# Engineering a nanobody against an archaeal DUF424 domain-containing protein

Target, a DUF424 domain-containing protein from Archaea: MVLIKIHKAYREIVAVCDPELIGKKFEEGKRQLEVNEQFFKGKEMDEEEAIELLKEKFVDDACFNFVGENAVKVGIKAGLIDEKEGIMKIQGIPYALYLI

Starting nanobody, numbered sequentially rather than by an antibody scheme: EVQLVESGGGLVQPGGSLRLSCAASGVTFSDNAMGWFRQAPGKGREFVATHSTVGGSVRTNYADSVKGRFTISRDNAGNSVYLQMNSLRAEDTAVYYCLFQGPSDGGGNEINDYWGQGTQVTVSS

The two are predicted to dock like this:
Amino acid sequence: MVLIKIHKAYREIVAVCDPELIGKKFEEGKRQLEVNEQFFKGKEMDEEEAIELLKEKFVDDACFNFVGENAVKVGIKAGLIDEKEGIMKIQGIPYALYLI
Amino acid sequence: EVQLVESGGGLVQPGGSLRLSCAASGVTFSDNAMGWFRQAPGKGREFVATHSTVGGSVRTNYADSVKGRFTISRDNAGNSVYLQMNSLRAEDTAVYYCLFQGPSDGGGNEINDYWGQGTQVTVSS
Repeated sequence: MVLIKIHKAYREIVAVCDPELIGKKFEEGKRQLEVNEQFFKGKEMDEEEAIELLKEKFVDDACFNFVGENAVKVGIKAGLIDEKEGIMKIQGIPYALYLI
Repeated sequence: EVQLVESGGGLVQPGGSLRLSCAASGVTFSDNAMGWFRQAPGKGREFVATHSTVGGSVRTNYADSVKGRFTISRDNAGNSVYLQMNSLRAEDTAVYYCLFQGPSDGGGNEINDYWGQGTQVTVSS
């Protein structure tokens, strides 16, 4: 299960996170990762439902923000995250971005 | 807060060249993208080119209409992006906007877009 929230600006921004990470803040050296509720707390979806939505939004030129093991796994399966080079970690928490 | 300063626009004849520059200040997160969009009179804002760095990997993208003529590059030290525009045509006439896209200050993982005020490029015979 993941949370997915879609933000609209000049293009869509899709926030994806593991539900248990909401509201938590992680720090490592100069880096910080805050799982801000206003940005990440969206609709709960299972893996298959999430993958289908992400592929749809990718075709629409959306950007993506993934936080957590399940979120990153879904992003890899949707073809949005390069497993070898695209995953970063902070305090053991994986995260990834897909930017314009 | 990210702030953008654009330069390099102007008037040029068809077949000429221009180099646009955009300097970003207030950048605190290394994973980000910078790029260029343009807007011709009476039209919507159009993607031109991007340079993004995520996890140390660099990716560039170009609109089909500019491939082979425009080159985006980035200064590793200065958080500046450049657009070298060669073989300019009348249809390249537009206001060119710099885009910075990345996580906000303070360590949030939110993605925000920041736009410059634009610089006019006019290609006139």

Every gain or loss in binding described here, like every structure, was estimated by computation rather than measured.

## Variant 1: G55→P/G107→S

The G55→P/G107→S variant was predicted to bind more strongly than the starting nanobody. In CDR2, G55 had only grazed target E85 and M88, whereas proline rested against M88. In CDR3, position 107 lost its backbone hydrogen bond with target E34, and elsewhere binder S57 lost its bond to target E85. A rigid, nonpolar ring beside methionine may have outweighed these losses, although neither mutation was tested alone. This variant became the working design.

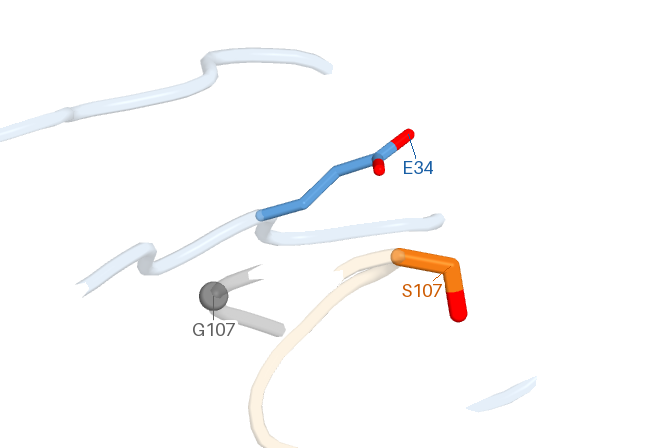
G107→S near target E34, with the old binder laid onto the new pose, the old residue in gray, the new in orange and the target in blue. These views use one predicted model apiece and draw its polar contacts as dashes; the description keeps to bonds found in a majority of the models.

## Variant 2: S57→Y/G108→K/E110→L

The computed affinity conferred by S57→Y/G108→K/E110→L exceeded that of the working design. In CDR2, where serine had hardly reached the target, Y57 lay against target L80, I81, D82 and Y98 and hydrogen-bonded to the backbone of residues 80–82. In CDR3, K108 gained contact with target Q32 and E34 and a backbone bond to E34, despite the like charge of target K25 nearby.

Binder E110 had engaged target N36 and F39. Leucine instead settled among target L33, N65, Y95 and L97, a largely nonpolar strand surface that plausibly suited it. All three mutations were carried forward and shared the credit.

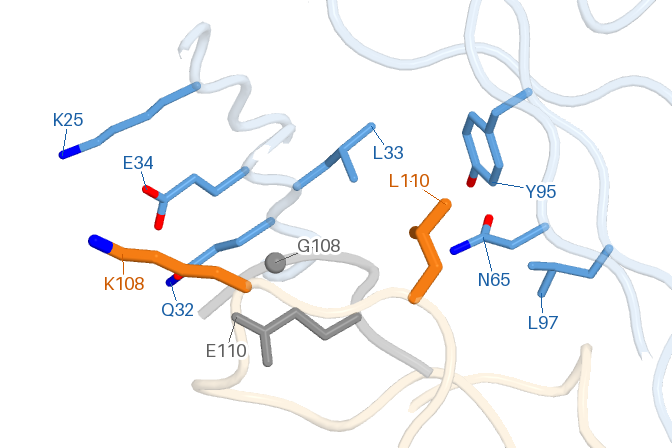
E110→L and G108→K with target K25, Q32, L33, E34, N65, Y95 and L97, the old binder laid onto the new pose.

## Variant 3: D105→E

With D105→E in place, the modelled binder appeared to outbind the working design. Both acidic side chains lay against target K30, so this CDR3 contact did not explain the gain. Elsewhere, binder P55 reached target G86 and binder Y57 bonded to the backbone of target L99, while binder D31 left target M88. The extra methylene may have let the loops settle differently. E105 was retained.

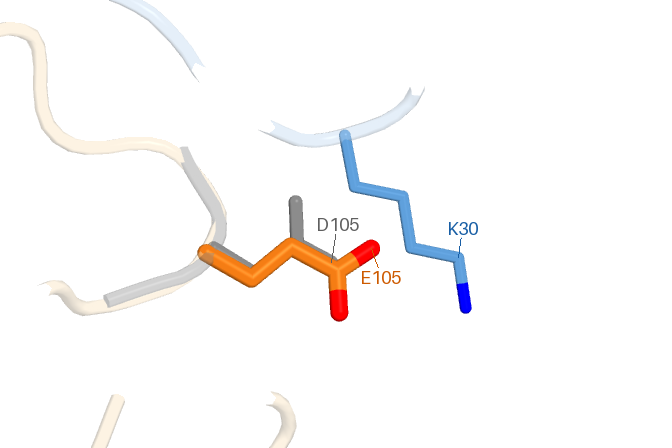
D105→E beside target K30.

## Variant 4: R59→H/S107→G/K108→R

Carrying R59→H/S107→G/K108→R, the binder was expected to attach far less firmly than the working design. In CDR2, R59 had hydrogen-bonded to target Y98 and the backbone of target L99, but histidine scarcely reached the surface. R108 kept the salt bridge that lysine had been making with target E34 but lost the backbone bond, and position 107 stayed peripheral. Either loss could have mattered, and the variant was discarded.

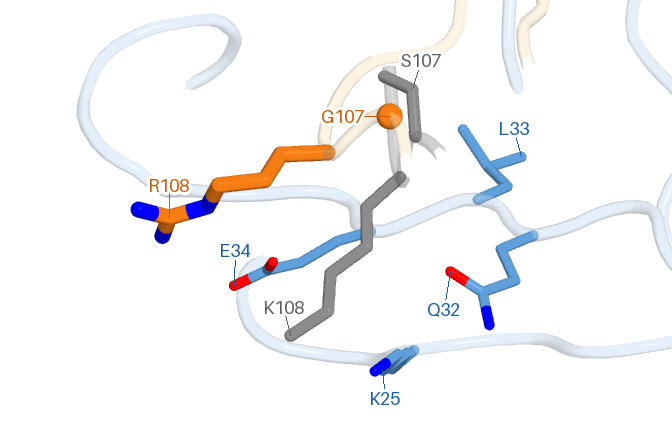
K108→R and S107→G with target K25, Q32, L33 and E34.

## Variant 5: P55→G/Q101→G/E105→P/K108→G

The mutations P55→G/Q101→G/E105→P/K108→G gave a binder predicted to be far looser than the working design. No reliable complex emerged, so only the former contacts could be read. In CDR3, Q101 had lain against target L99 and I100 and bonded to Y10 and the I100 backbone. The other replaced residues had touched target G86, M88, K30 and E34. Three new glycines probably removed contact and slackened the loops. None of the mutations was kept.

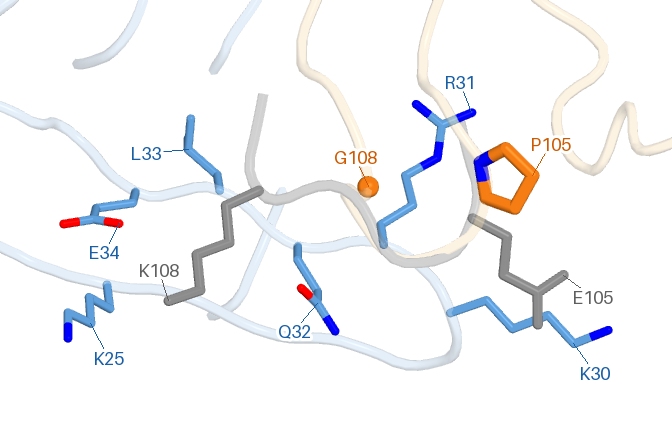
K108→G and E105→P with target K25 and K30 through E34, the variant laid onto the earlier design's pose.

## Variant 6: G56→N/R59→V/S107→L

The G56→N/R59→V/S107→L variant was predicted to bind much more weakly than the working design and was dropped. A valine side chain could not supply the hydrogen bonds from R59 to target Y98 and L99. Binder G56 and S107 had only skimmed the target, and larger residues there may have fitted poorly. The binding geometry was too uncertain to separate these possibilities.

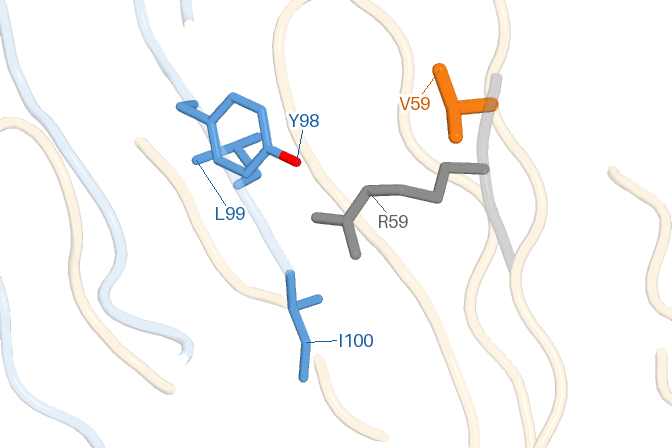
R59→V with target Y98, L99 and I100.

## Variant 7: F29→S/P55→G/S107→G/K108→G

The computed affinity conferred by F29→S/P55→G/S107→G/K108→G trailed far behind that of the working design. In CDR1, F29 had leaned on target K30 and R31, but S29 made no lasting contact, nor did G55 or G107. G108 kept the backbone bond to target E34 without the salt bridge, and binder D31 lost its salt bridge with target R31. Trimming so many side chains probably cost too much contact, and the working design stood.

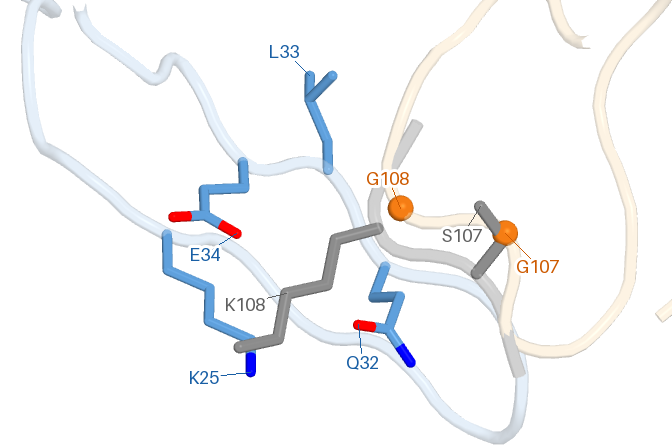
K108→G and S107→G with target K25, Q32, L33 and E34.

## Variant 8: Y57→L/Q101→L

With Y57→L/Q101→L in place, the modelled binder fell far short of the working design. Both leucines found partners, L57 against target Y98 and L101 against target C63 and L99. Gone, however, were the hydrogen bonds from Y57 to the target L99 backbone and from Q101 to target Y10 and the I100 backbone. Nonpolar contact apparently could not replace these polar bonds, and the pair was rejected.

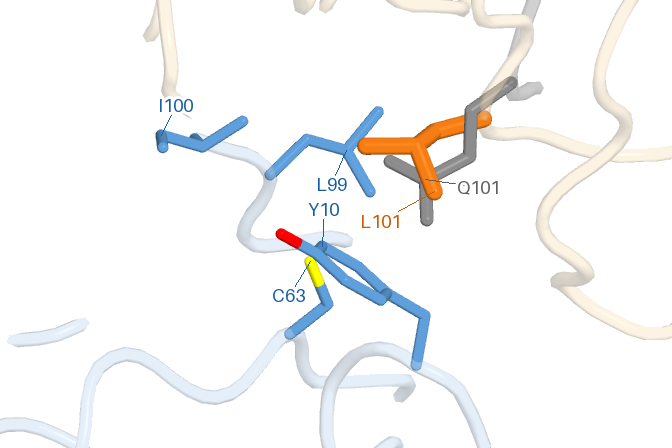
Q101→L with target Y10, C63, L99 and I100.

## Variant 9: A33→G

Carrying A33→G, the binder was expected to hold the target far less firmly than the working design did. The methyl group of this CDR1 alanine had sat against target L99, which glycine hardly reached, and binder R59 also lost its hydrogen bond to target Y98. The large effect of so small a change suggested a snug fit, though added backbone flexibility may have contributed. Alanine stayed.

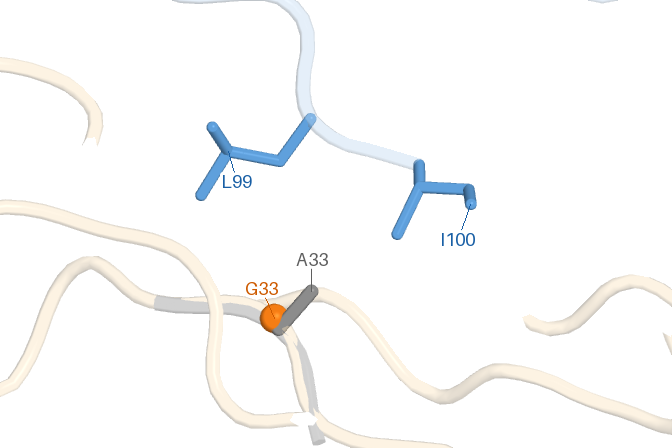
A33→G with target L99 and I100.

## Variant 10: D113→K

The mutation D113→K gave a binder predicted to be far looser than the working design. In CDR3, D113 had rested against target Y10 and hydrogen-bonded to it, whereas the lysine variant could not be placed with confidence. Lysine is longer, oppositely charged and unable to accept a hydrogen bond through its side chain, any of which may have disturbed the site. Aspartate was kept.

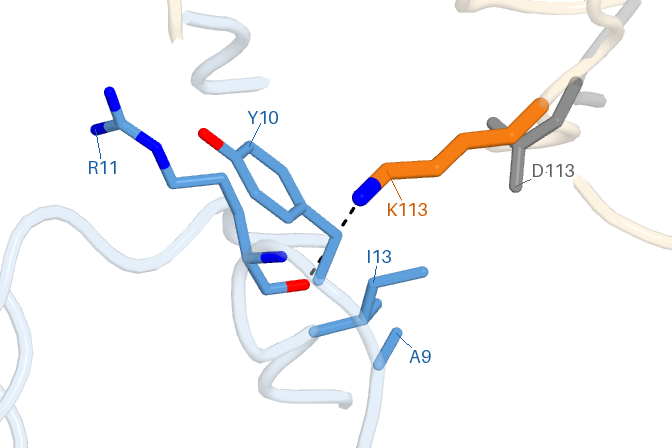
D113→K with target A9, Y10, R11 and I13.

## Variant 11: F29→K

The F29→K variant was predicted to bind much more weakly than the working design. Lysine lost the CDR1 contact with target K30 and R31, binder P55 left target G86, and binder Y57 lost its bond to target L99. A new salt bridge between binder E105 and target K30 did not compensate. An aromatic ring can lie along the hydrocarbon stems of basic residues, whereas another positive charge was presumably repelled. F29 remained.

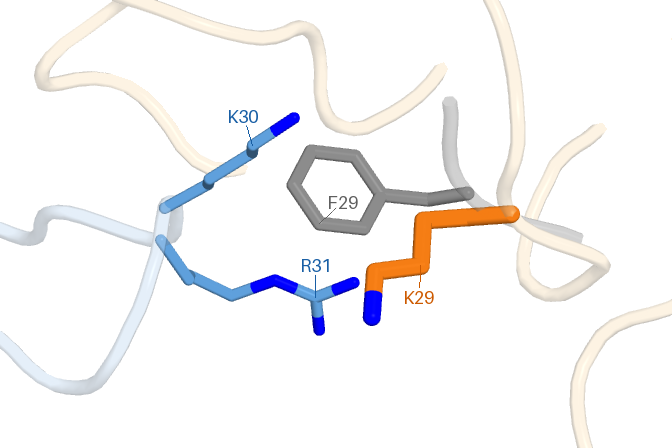
F29→K with target K30 and R31.

## Variant 12: E105→S

The computed affinity conferred by E105→S trailed that of the working design. Serine only brushed target K30, and binder P55 lost the contact with target G86 that had appeared in variant 3. Together, these two single mutations suggested that reach mattered at position 105, possibly helped by a negative charge near the lysine. Glutamate was retained.

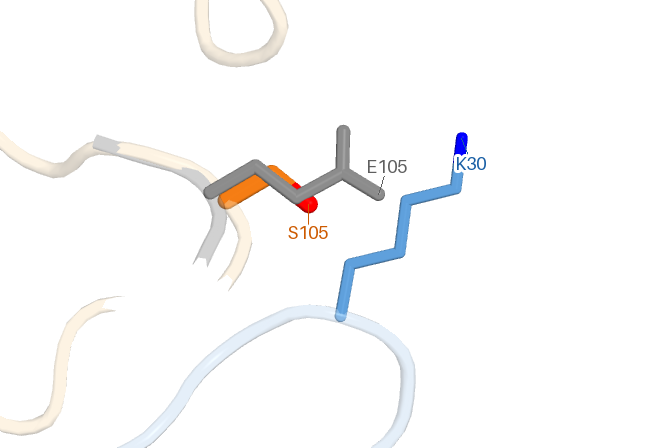
E105→S beside target K30.

## Variant 13: E105→D/K108→G/L110→I

With E105→D/K108→G/L110→I in place, the modelled binder underperformed the working design by a wide margin. D105 slipped from target K30, and G108 lost its grip on target E34. Isoleucine left the leucine's site for target N36 and F39, where the original E110 had been. Its β-branched shape may have fitted the strand surface poorly, but the accompanying reversions obscured its share of the loss. The variant was set aside.

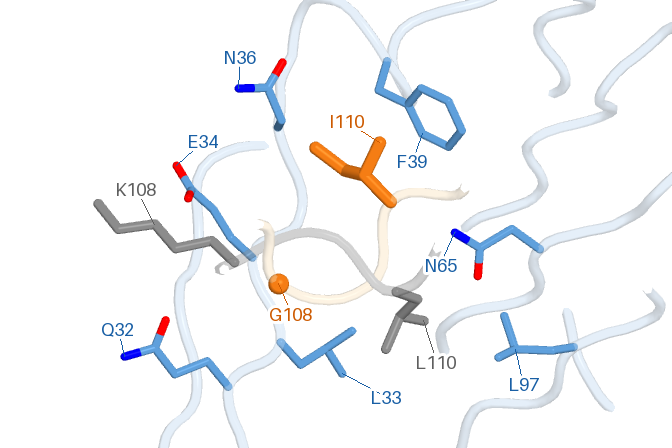
L110→I and K108→G with target Q32, L33, E34, N36, F39, N65 and L97.

## Variant 14: F29→S/P55→G/Y57→S/L110→I

Carrying F29→S/P55→G/Y57→S/L110→I, the binder was expected to attach far less firmly than the working design. The smaller residues at 29, 55 and 57 gave up close contact with target K30, R31, G86, M88 and Y98, although S57 regained its bond to target E85. I110 again moved to target N36 and F39, supporting the inference that shape mattered there as well as hydrophobicity. Nothing was carried forward.

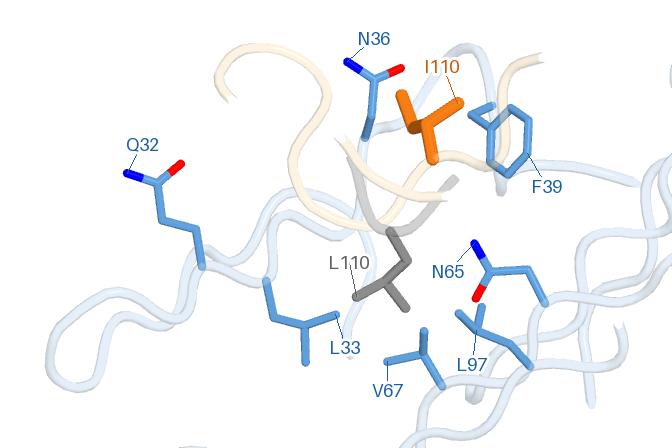
L110→I with target Q32, L33, N36, F39, N65, V67 and L97.

## Variant 15: R59→W/L110→S

The mutations R59→W/L110→S gave a binder predicted to be far looser than the working design, with no dependable bound structure. Serine was probably too small and polar to replace leucine against target L33, Y95 and L97, and tryptophan may have been too bulky beside target Y98. Neither effect was isolated, and both mutations were dropped.

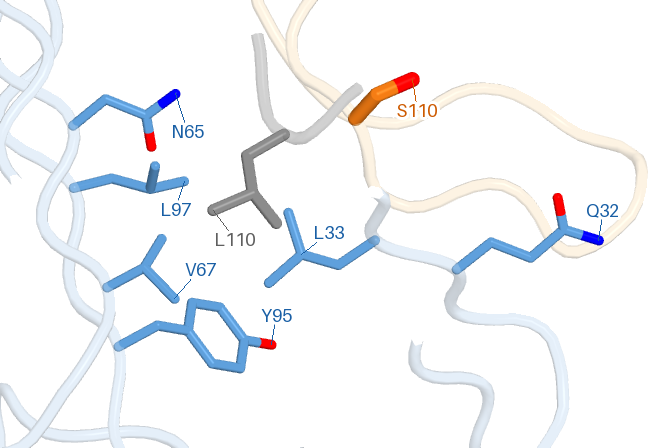
L110→S with target Q32, L33, N65, V67, Y95 and L97, the variant laid onto the earlier design's pose.

## Variant 16: S52→Y/P55→I

The S52→Y/P55→I variant was predicted to bind much more weakly than the working design. In CDR2, S52 had hydrogen-bonded to the backbone of target I100, and P55 had rested on target G86 and M88. Tyrosine may have crowded the end of the target chain, while isoleucine lacked proline's backbone constraint. No trustworthy complex was available to check either idea, and the pair was rejected.

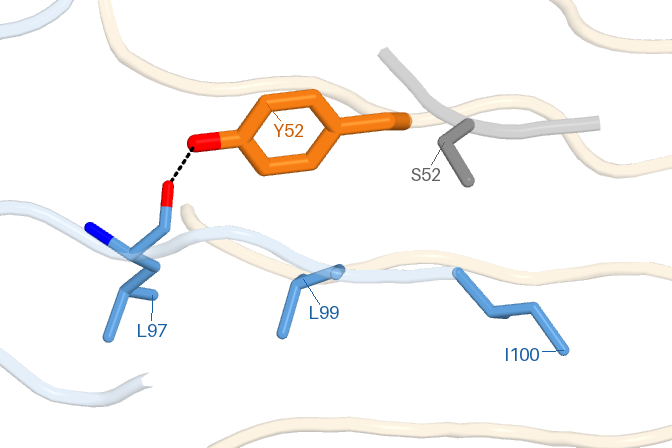
S52→Y with target L97, L99 and I100.

## Variant 17: D31→E/Y57→R/R59→N/I111→V

The computed affinity conferred by D31→E/Y57→R/R59→N/I111→V exceeded that of the working design. In CDR1, the longer E31 preserved the salt bridge with target R31 and also reached target M88. R57 stayed against target Y98 and bonded to the backbone of target G79 and L80, while N59 made little contact. In CDR3, V111 kept target L97 and L99 but lost N65, and binder P103 left target L97.

R59 was therefore replaceable, despite variants 4, 6 and 15. Arginine at 57, a good donor to backbone carbonyls, may have compensated, although no single mutation could be credited. All four entered the working design.

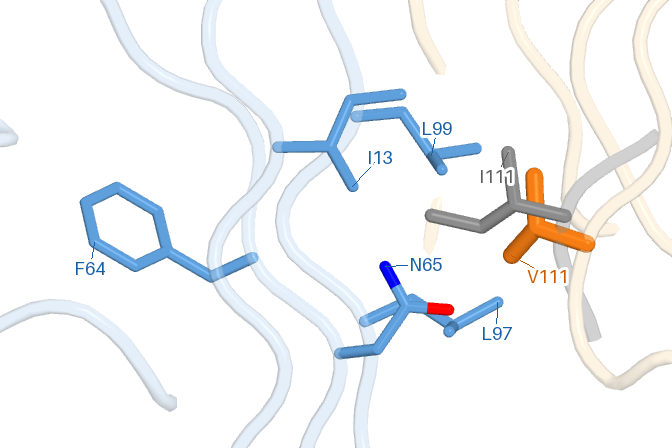
I111→V with target I13, F64, N65, L97 and L99.

## Variant 18: S52→N/Q101→R/N109→Q

With S52→N/Q101→R/N109→Q in place, the modelled binder fell far below the working design and could not be reliably positioned. Binder S52 and N109 had been making only glancing contact, whereas Q101 had lain against target L99 and I100 and bonded to the I100 backbone. A long, charged arginine in that close-fitting site was a plausible but unproven cause. The variant was discarded.

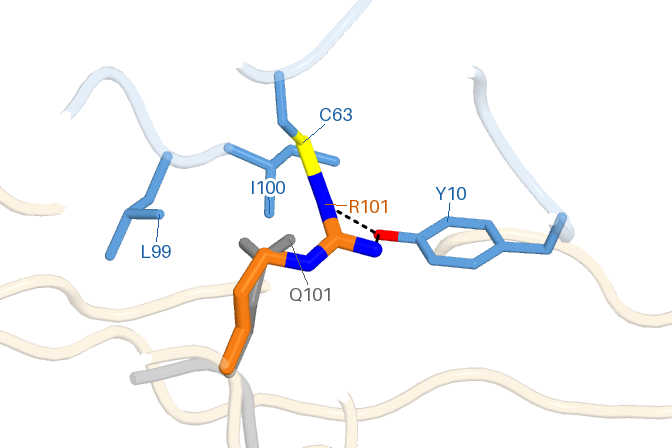
Q101→R with target Y10, C63, L99 and I100.

## Variant 19: F29→K/E31→Q/L99→T

Carrying F29→K/E31→Q/L99→T, the binder was expected to attach far less firmly than the working design, and its placement was uncertain. F29→K had already been damaging alone. In addition, neutral glutamine could not form the salt bridge with target R31, and threonine offered less nonpolar surface where binder L99, in CDR3, had met target Y10 and I100. These mutations were not adopted.

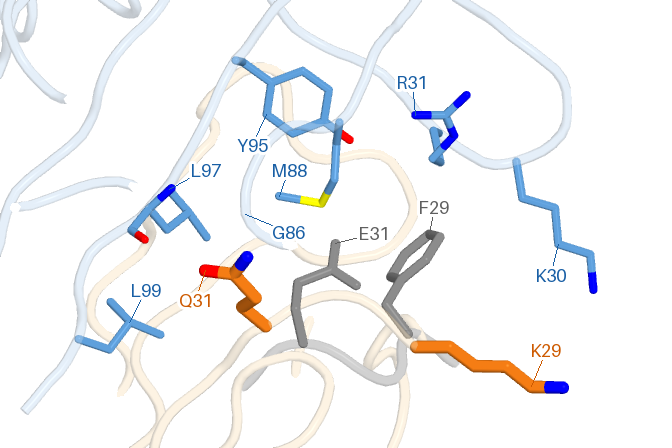
E31→Q and F29→K with target K30, R31, G86, M88, Y95, L97 and L99.

## The final design

The best design was variant 17, predicted to bind far more strongly than the starting nanobody. It carried D31→E/G55→P/S57→R/R59→N/D105→E/G107→S/G108→K/E110→L/I111→V.

Final sequence: EVQLVESGGGLVQPGGSLRLSCAASGVTFSENAMGWFRQAPGKGREFVATHSTVPGRVNTNYADSVKGRFTISRDNAGNSVYLQMNSLRAEDTAVYYCLFQGPSEGSKNLVNDYWGQGTQVTVSS

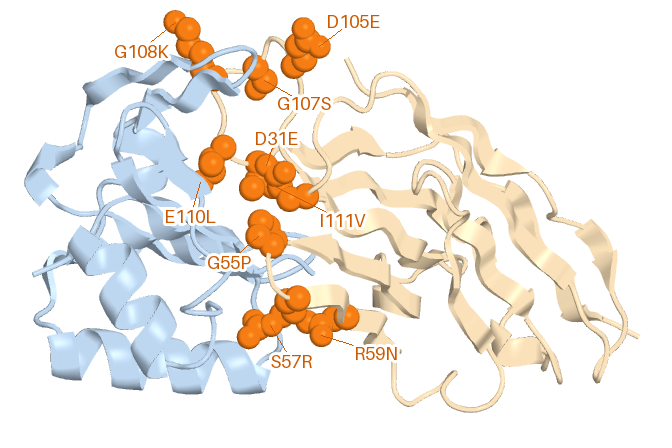
The whole final complex, with the target in pale blue, the binder in pale orange and side chains that differ from the start as orange spheres.

## What this target wants from a binder

The predictions favored a largely nonpolar cradle for target L97, L99 and I100, formed by binder A33, F37, F47, V54, L99 and V111, with T50 and Q101 hydrogen-bonding to the target I100 backbone. Nearby, target Y10 was held by binder D113 and framework W115. Single mutations supported alanine over glycine at 33 and aspartate over lysine at 113.

Around target K30 and R31, the predictions favored an aromatic ring at binder position 29 and a long acidic side chain at 105. Evidence from combined mutations, which was less direct, favored glutamate at 31 for target R31, proline at 55 for target M88, a large hydrogen-bond donor at 57 beside target Y98, lysine at 108 for target E34, and leucine at 110 for target L33, Y95 and L97.

The predictions argued against lysine at binder positions 29 and 113 and against cutting contacting side chains back to glycine or serine. Larger residues at 52, isoleucine at 110 and every replacement of Q101 also occurred only in variants with much weaker predicted binding, though always alongside other mutations.